Shaping an antibody for archaeal ribosomal protein eL8

A surface crowded with lysine, arginine and glutamate poses a chemical problem: a binder must pair with these charges to repay the cost of displacing their water, while also covering the nonpolar patches nearby. Here an antibody Fv faces such a site on the archaeal large ribosomal subunit protein eL8. All structures and binding effects described here come from computation, not measurement.

The target sequence: MTMATYIKFETTAALAEKALKALEVARTTGKIRIGVNEVTKSIERGKAKLVIMAEDVDPPEIMIHIPILCNEKKIPYVYVKTKDELGKTAGLKVSTSSIAISDEGKAKKQIEEIQKDLEKIGK

The starting antibody: VH: QVQLVQSGAEVKKPGSSVKVSCKASGGTSKFPTIHWVRQAPGQGLEWMGEIIMYFGLTDYNQRFKGRVTITADESTSTAYMELSSLRSEDTAVYYCARSNSSGPFIWFYIWGQGTLVTVSS VL: DIVMTQTPLSLSVTPGQPASISCRSSQSLQSSNGNTFLHWYLQKPGQSPQLLIYEASKRASGVPDRFSGSGSGTDFTLKISRVEAEDVGVYYCMQSLEVPYTFGQGTKLEIK

Backbone model:
């Protein structure tokens, strides 16, 4: 199984589920940013608390910079399987390639747990 | 080491446009962000806008009401700021600055030498 | 836009004496996790601005330890424990919490 160039590590189903749950909580109690341009600005400005990317983005080149910028800015990031799943969780009628949680709202502890899980796999 | 070198001083008439260049060299970030800040004589600092160079992704201070355009040429590592419909109150030193590459916050850690633009009839 | 207010606007100090500059913002500059979006610059005569303090209290590389920053929320202070001749210039605070980024009006430091 090969990964697209913007996918830097395998996200387990358990970790992806935690991320989608945190996203749902942050959408209703905090603030999220949707789409490559808004996600990129949120990372660059240090506002993003967690970045979630879909693994099925085509063309993948639009996503290449996101993991690199997250690493430079020390922003945690994870992957979920599809744009459709990510869009539905964000409350959208359409798919989306990426989302940034910029205000955790009531998801702060869920995001901390995700961060600890990422540290266990060297991320 | 990061350096920002700007184009030279300019004298312009009201109603014309000016385009100032800022060439970046050095640094390790793949996606540098260049900001433009101006300073009228004897006055403070005013942020004009920014560009993430390799994507052309910009934001502007609305005070300039669409008169400012920031662009970049990735192949030469050069950012440009164009200010149109010049007025005498646009006389200022125009600086480019680069925000920090690592860490989660924006501060301007390297500044260009400044470009004096004089607008007079 | 976030308004940044500095006091005093001008300061004349005898060499070796302390100096203190205040910066107040029109809204809190702290994020929900406590991070602070306040930075200080010095512009020496005839030069471009240079970074002194980032994140309210962290000294930039090469900045002497006589410079210190403190504060939280809306109220911030830059202190120089012993002013030296090379410290003359105009000091600016800046917020980077939201676009447009904004500066205080500046505090000119002179030697008596």
């Amino acid at each position: 199984m090969t990964m697209a160039t913007y996918i830097k590590f395998e996200t387990t189903a358990a970790l992806a589920e935690k991320a989608l749950k945190a996203l749902e909580v942050a959408r209703t109690t905090g603030k999220i940013r949707i789409g490559v341009n808004e996600v990129t600005k949120s990372i660059e400005r240090g506002k993003a608390k967690l970045v979630i990317m879909a693994e099925d983005v085509d063309p993948p080149e639009i996503m290449i910079h996101i993991p690199i910028l997250c690493n430079e800015k020390k922003i945690p990031y994870v992957y979920v399987k599809t744009k459709d799943e990510l869009g539905k969780t964000a409350g959208l009628k359409v798919s989306t390639s990426s989302i940034a949680i910029s205000d955790e709202g009531k998801a702060k502890k869920q995001i901390e747990e995700i961060q600890k899980d990422l540290e266990k796999i060297g991320k | 080491q990061v350096q920002l070198v700007q184009s030279g001083a300019e004298v312009k008439k009201p109603g014309s446009s000016v385009k100032v260049s800022c060439k970046a060299s050095g640094g390790t970030s793949k996606f540098p962000t260049i900001h433009w800040v101006r300073q009228a004589p004897g006055q403070g600092l005013e942020w004009m806008g920014e560009i993430i160079m390799y994507f052309g992704l910009t934001d502007y201070n609305q005070r300039f009401k669409g008169r400012v355009t920031i662009t970049a040429d990735e192949s030469t590592s050069t950012a440009y700021m164009e200010l149109s419909s010049l007025r005498s109150e646009d006389t200022a030193v125009y600086y480019c600055a680069r925000s920090n590459s690592s860490g989660p916050f924006i501060w301007f850690y390297i500044w260009g030498q400044g470009t004096l633009v004089t607008v007079s009839s | 836009d976030i308004v940044m207010t500095q006091t005093p606007l001008s300061l004349s100090v005898t060499p070796g004496q302390p100096a203190s500059i205040s910066c107040r913002s029109s809204q809190s500059l702290q994020s929900s996790n406590g991070n602070t979006f306040l930075h200080w610059y010095l512009q020496k005569p005839g030069q471009s601005p240079q970074l002194l303090i980032y994140e309210a209290s962290k000294r930039a590389s090469g900045v002497p330890d006589r410079f210190s920053g403190s504060g939280s929320g809306t109220d911030f202070t830059l202190k120089i424990s012993r002013v030296e001749a090379e410290d003359v210039g105009v000091y600016y605070c800046m917020q980077s919490l939201e676009v447009p980024y904004t500066f205080g009006q500046g505090t000119k430091l002179e030697i008596k």

HC and LC mark the antibody's heavy and light chains, each numbered sequentially. Residues without a chain label belong to the target.

What happens with T to N at position 33, in HC CDR1? The variant is predicted to bind far worse. The threonine hydrogen-bonds to target E44 and rests against it, while the asparagine variant cannot be placed reliably. The longer, unbranched amide probably cannot reproduce that fit.

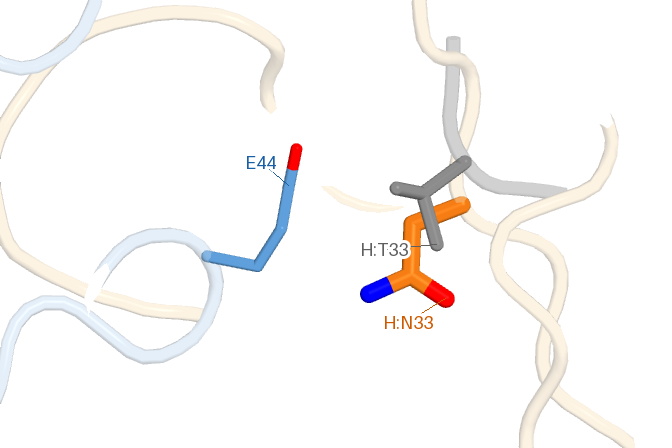
HC T to N at position 33 beside target E44, with the old side chain gray, the new one orange and the target blue. Only one of the repeated predictions is pictured each time, with dashes for its possible hydrogen bonds; the discussion ignores those that don't recur across predictions.

How about S to R at HC position 29, F to Q at HC position 55 and F to Q at LC position 37? Together they are far inferior by the score. Originally, HC S29 hydrogen-bonds to E72, HC F55 lies against H65, and LC F37 grazes R45 and G46. No dependable complex emerges; losing aromatic surface may matter, but no single mutation can be blamed.

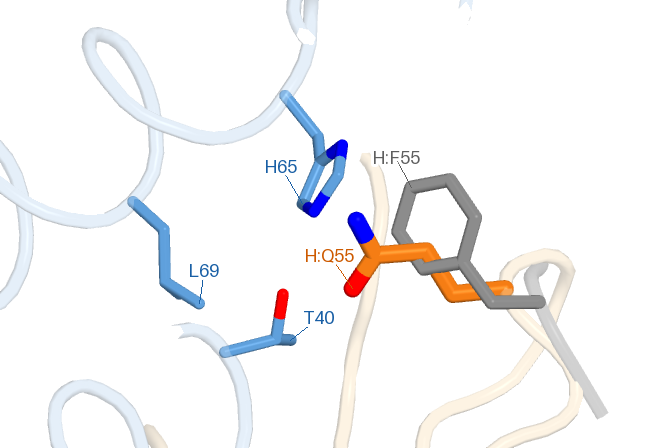
HC F to Q at position 55, overlaid on the earlier pose near target T40, H65 and L69.

What does G to D at position 103 do in HC CDR3? It is computed to be favorable and becomes the running best. The glycine's backbone hydrogen bond to E72 disappears, and the aspartate finds no lasting partner. However, HC P104 now packs against G46 and K73, and LC S32 hydrogen-bonds to the target's own D103, suggesting an indirect benefit through loop shape.

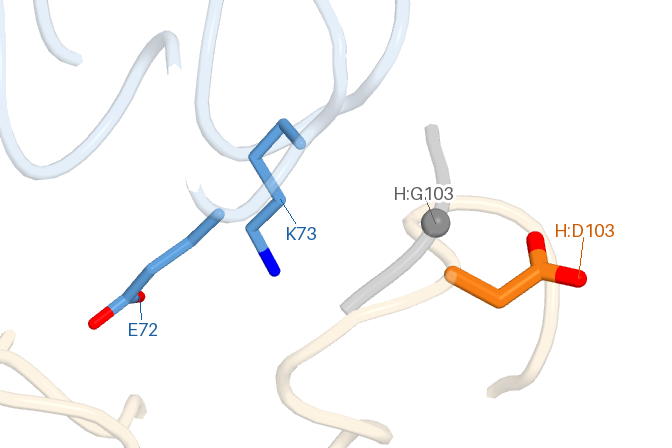
HC G to D at position 103, with target E72 and K73.

Does T to Q at position 58, in HC CDR2, make a difference? Predicted binding is about the same, so the threonine stays. Either residue only brushes K41.

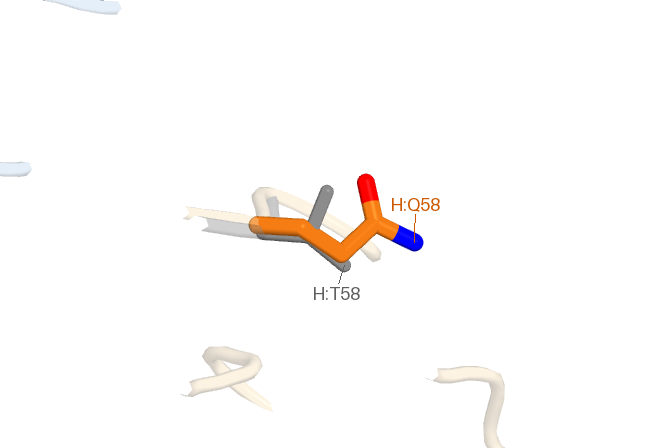
HC T to Q at position 58, with no target residue close enough to draw.

What follows from P to V at HC position 104? A much weaker binder is expected. The proline sits against G46 and K73, and the valine variant has no trustworthy pose. This version of the loop may depend on proline's rigidity.

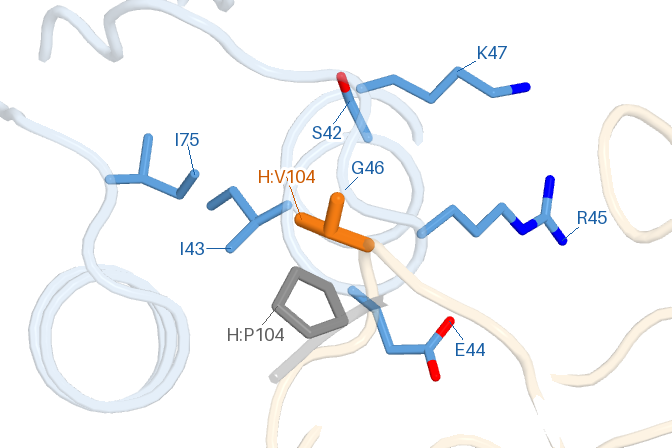
HC P to V at position 104, overlaid on the earlier pose near target E44, R45, G46 and K47.

And if HC CDR3 takes D to G at position 103 with Y to L at position 109? The pair is predicted to bind worse. Neither position holds the target steadily before or after, yet HC P104 loses its packing and LC N33 leaves K49. Undoing the earlier aspartate plausibly contributes, though the leucine's share is unknown.

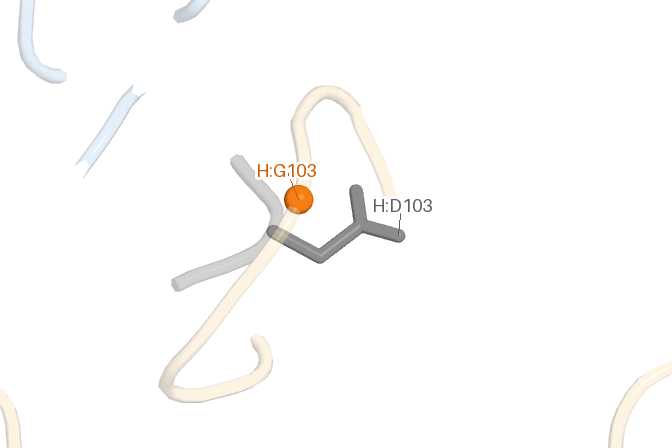
HC D to G at position 103, with no target residue in range.

How does S to Q at HC position 101 fare? It is inferior by the score. The serine skims E72 and K73, whereas the glutamine makes a backbone hydrogen bond to K73, and HC E50 no longer sits close to the like-charged E44. These apparently helpful changes do not explain the result.

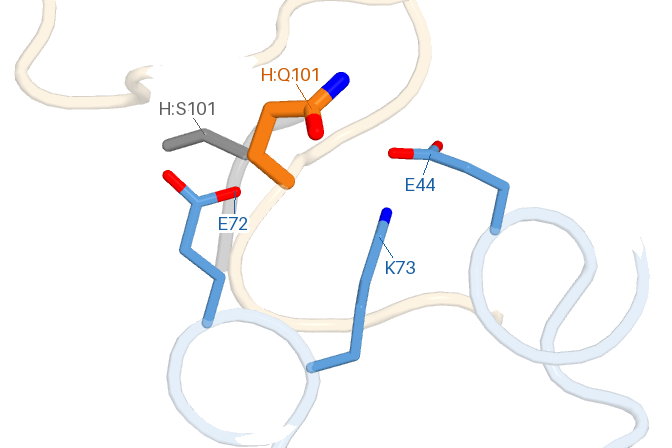
HC S to Q at position 101, with target E44, E72 and K73.

What if HC CDR3 combines D to G at position 103, F to T at position 105 and I to V at position 106? This trial is predicted to bind better, and all three mutations enter the running best. The glycine and threonine lightly touch K73, and the phenylalanine's packing on G46 is gone, as is packing by HC P104 and HC W107. In exchange, HC V106 packs against R45, where the isoleucine had no stable contact, and LC V99 joins it. Covering the arginine's hydrocarbon stem may drive the gain, but the mutations share the credit.

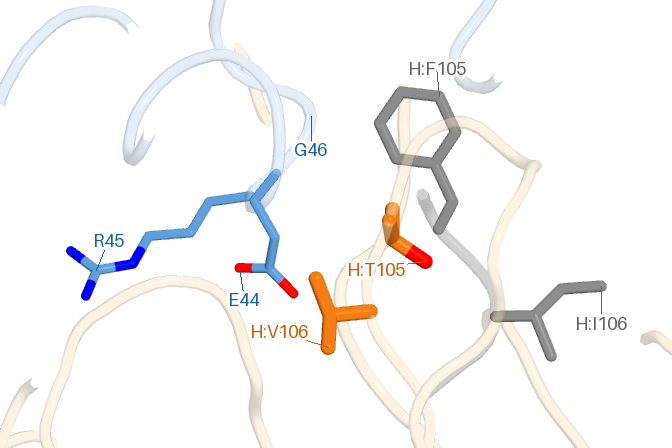
HC F to T at position 105 and I to V at position 106, with target E44, R45 and G46.

What comes of F to T at HC position 55 with V to Y at position 99 in LC CDR3? The combination is computed to be highly unfavorable. The threonine keeps the contact with H65 but loses T40, and the tyrosine still lies against R45. Although HC D59 gains packing on K41, HC E50 loses its salt bridge to R45. Either reduced coverage or crowding around the arginine could be responsible.

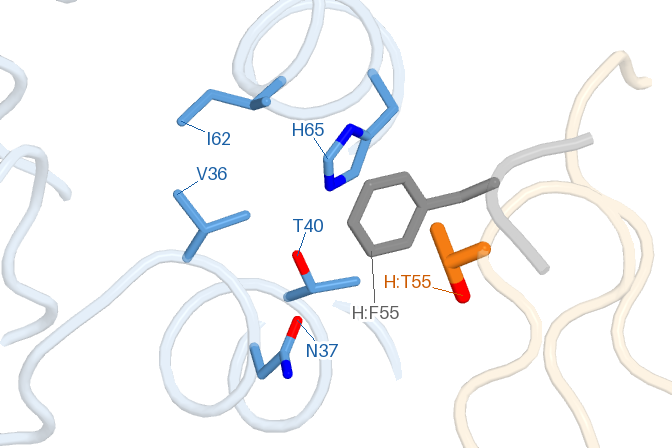
HC F to T at position 55, with target N37, T40 and H65.

How do N to F at HC position 100, G to S at HC position 103 and E to K at LC position 98 work together? They are expected to give a far weaker binder. Beforehand, both HC residues only graze K73 and LC E98 has no steady partner; afterward, the pose is uncertain. A distorted loop or added positive charge near a lysine-rich surface might explain it.

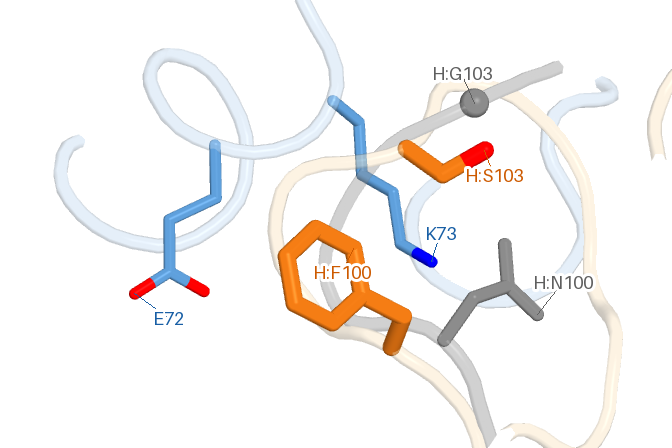
HC G to S at position 103 and N to F at position 100, with target E72 and K73.

What about E to R at position 50, F to L at position 55 and V to R at position 106, all in HC? The design is far inferior by the score and cannot be positioned with confidence. In the running best, HC E50 forms a salt bridge with R45, HC V106 packs against it, and HC F55 covers T40 and H65. Two new arginines facing R45 probably repel it.

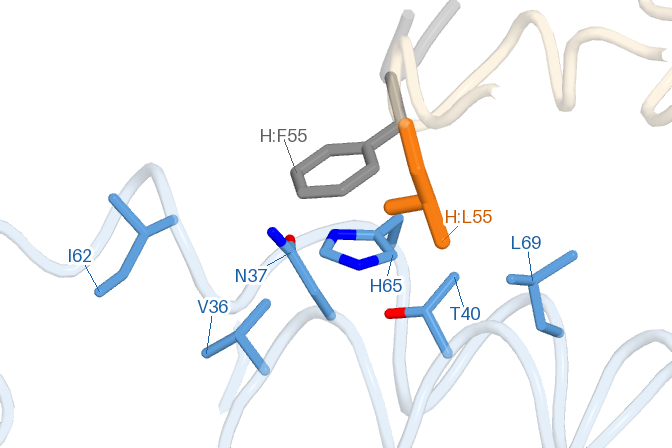
HC F to L at position 55, overlaid on the earlier pose near target T40, H65 and L69.

Does D to E at position 59, in HC CDR2, matter? It is computed to be roughly neutral and is not kept. Both acids form salt bridges with K41 and R45, and the glutamate adds packing on R45. Charge seems to count more than length here.

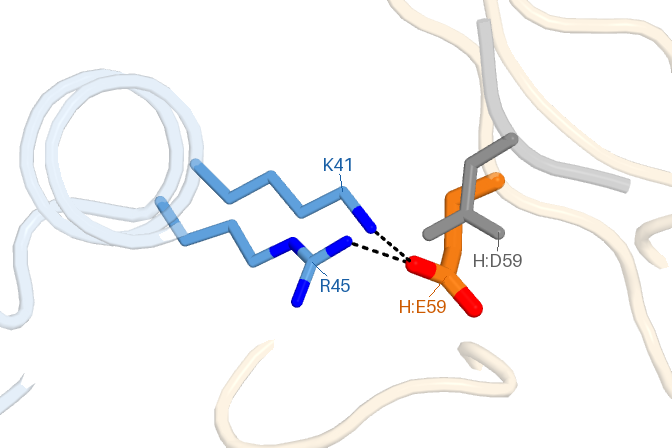
HC D to E at position 59, with target K41 and R45.

What is the effect of S to D at position 31, in LC CDR1? A stronger binder is expected, and it becomes the running best. The serine has no consistent contact, but the aspartate forms a salt bridge with K49. LC N33 stops packing on that lysine, while LC E98 gains a salt bridge to K47. Acids appear to suit this basic edge.

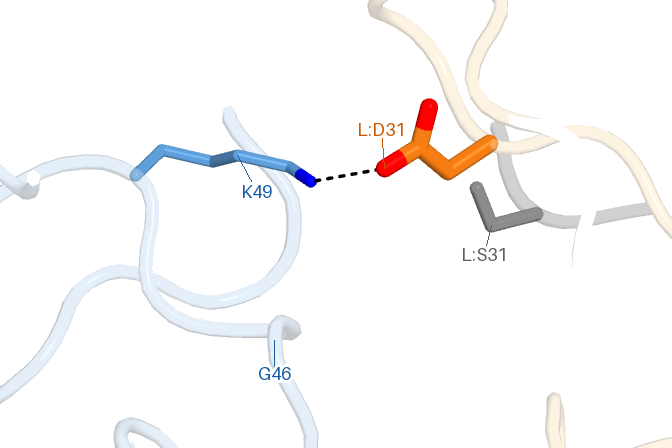
LC S to D at position 31, with target G46 and K49.

How does E to Y at position 50, in HC CDR2, turn out? It is predicted to bind far worse, with no reliable pose. Tyrosine cannot replace the glutamate's salt bridge to R45, and its bulk may add to the penalty.

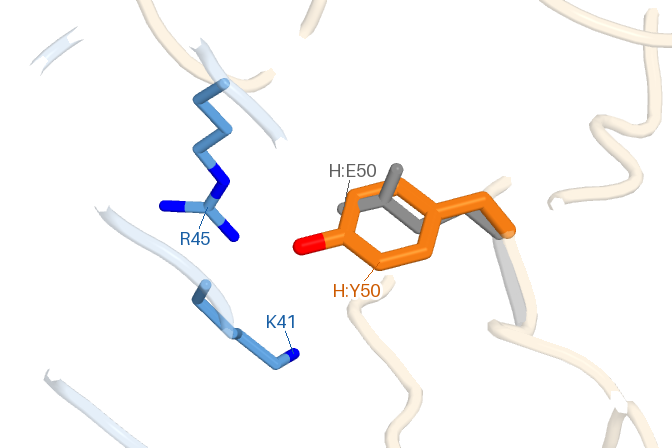
HC E to Y at position 50, overlaid on the earlier pose near target K41 and R45.

What happens when HC takes S to F at position 29 and P to V at position 104? The pair is superior by the score, and both join the running best. The serine only skims E72, and the phenylalanine has no steady contact. The valine brushes G46, as the proline does, and also K73. Elsewhere, HC G103 regains its backbone hydrogen bond to E72 and LC N33 hydrogen-bonds to K108, though HC D59 loses its salt bridge to K41. The same valine was very unfavorable earlier, so its changed neighbors may now accommodate it, but this trial does not isolate it.

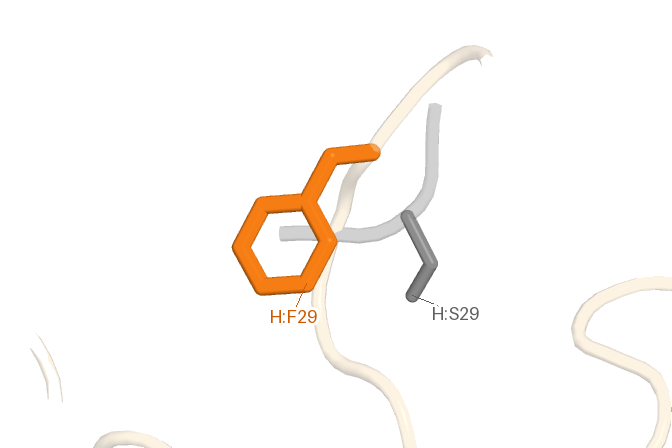
HC S to F at position 29, with the old binder laid onto the new pose and no target residue in range.

What do E to M at position 50, T to R at position 58 and N to I at position 100 do in HC? They are computed to be strongly unfavorable, and no convincing complex results. The original residues supply, respectively, the salt bridge to R45, a backbone hydrogen bond to K41 and a light touch on K73. Losing the acid is a likely cause, though the other mutations may contribute.

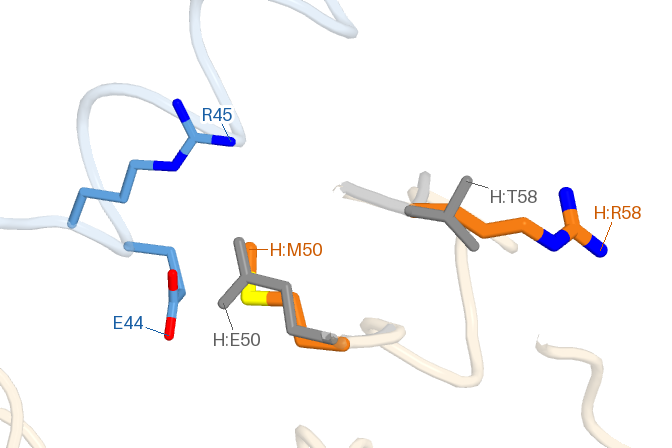
HC E to M at position 50 and T to R at position 58, overlaid on the earlier pose near target E44 and R45.

And D to L at LC position 31? The variant is expected to be a much weaker binder. The salt bridge to K49 gives way to glancing contacts with G46, K47 and K49. Hydrogen bonds from HC T58 to K41, HC G103 to K73 and LC S32 to E104 also vanish, suggesting that the acid helps seat both chains.

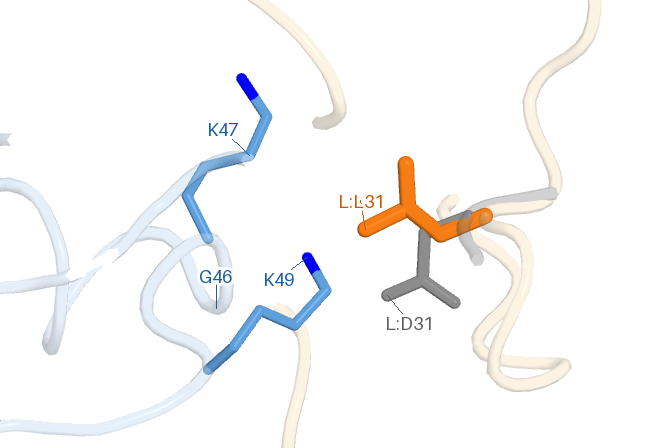
LC D to L at position 31, with target G46, K47 and K49.

The overall best design carries S to F at position 29, P to V at position 104, F to T at position 105 and I to V at position 106 in HC, plus S to D at position 31 in LC. It is predicted to bind far better than the start, with a confidently modelled interface.

Its sequence: VH: QVQLVQSGAEVKKPGSSVKVSCKASGGTFKFPTIHWVRQAPGQGLEWMGEIIMYFGLTDYNQRFKGRVTITADESTSTAYMELSSLRSEDTAVYYCARSNSSGVTVWFYIWGQGTLVTVSS VL: DIVMTQTPLSLSVTPGQPASISCRSSQSLQDSNGNTFLHWYLQKPGQSPQLLIYEASKRASGVPDRFSGSGSGTDFTLKISRVEAEDVGVYYCMQSLEVPYTFGQGTKLEIK

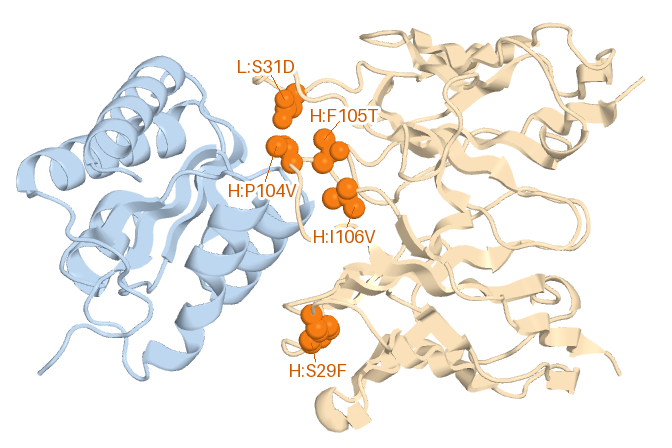
The final complex, with the target pale blue, the binder pale orange and side chains that differ from the start as orange spheres.

The predictions favor acids facing this target's basic residues: HC E50 and an acid at HC position 59 for R45, LC D31 for K49, and LC E98 for K47. They also favor nonpolar cover, with HC F31 on H65, I68 and L69, HC F55 on H65, HC I52 and HC L57 along K41, and compact valines at HC position 106 and LC position 99 against R45. HC T33 offers a small hydroxyl-bearing partner for E44, while the HC CDR3 backbone hydrogen-bonds to E72 and K73, and side-chain preferences in that loop seem to depend on their neighbors. The predictions argue against removing the acids at HC position 50 or LC position 31 and against asparagine at HC position 33. Replacing HC F55 also looks risky, although it is only tested alongside other mutations.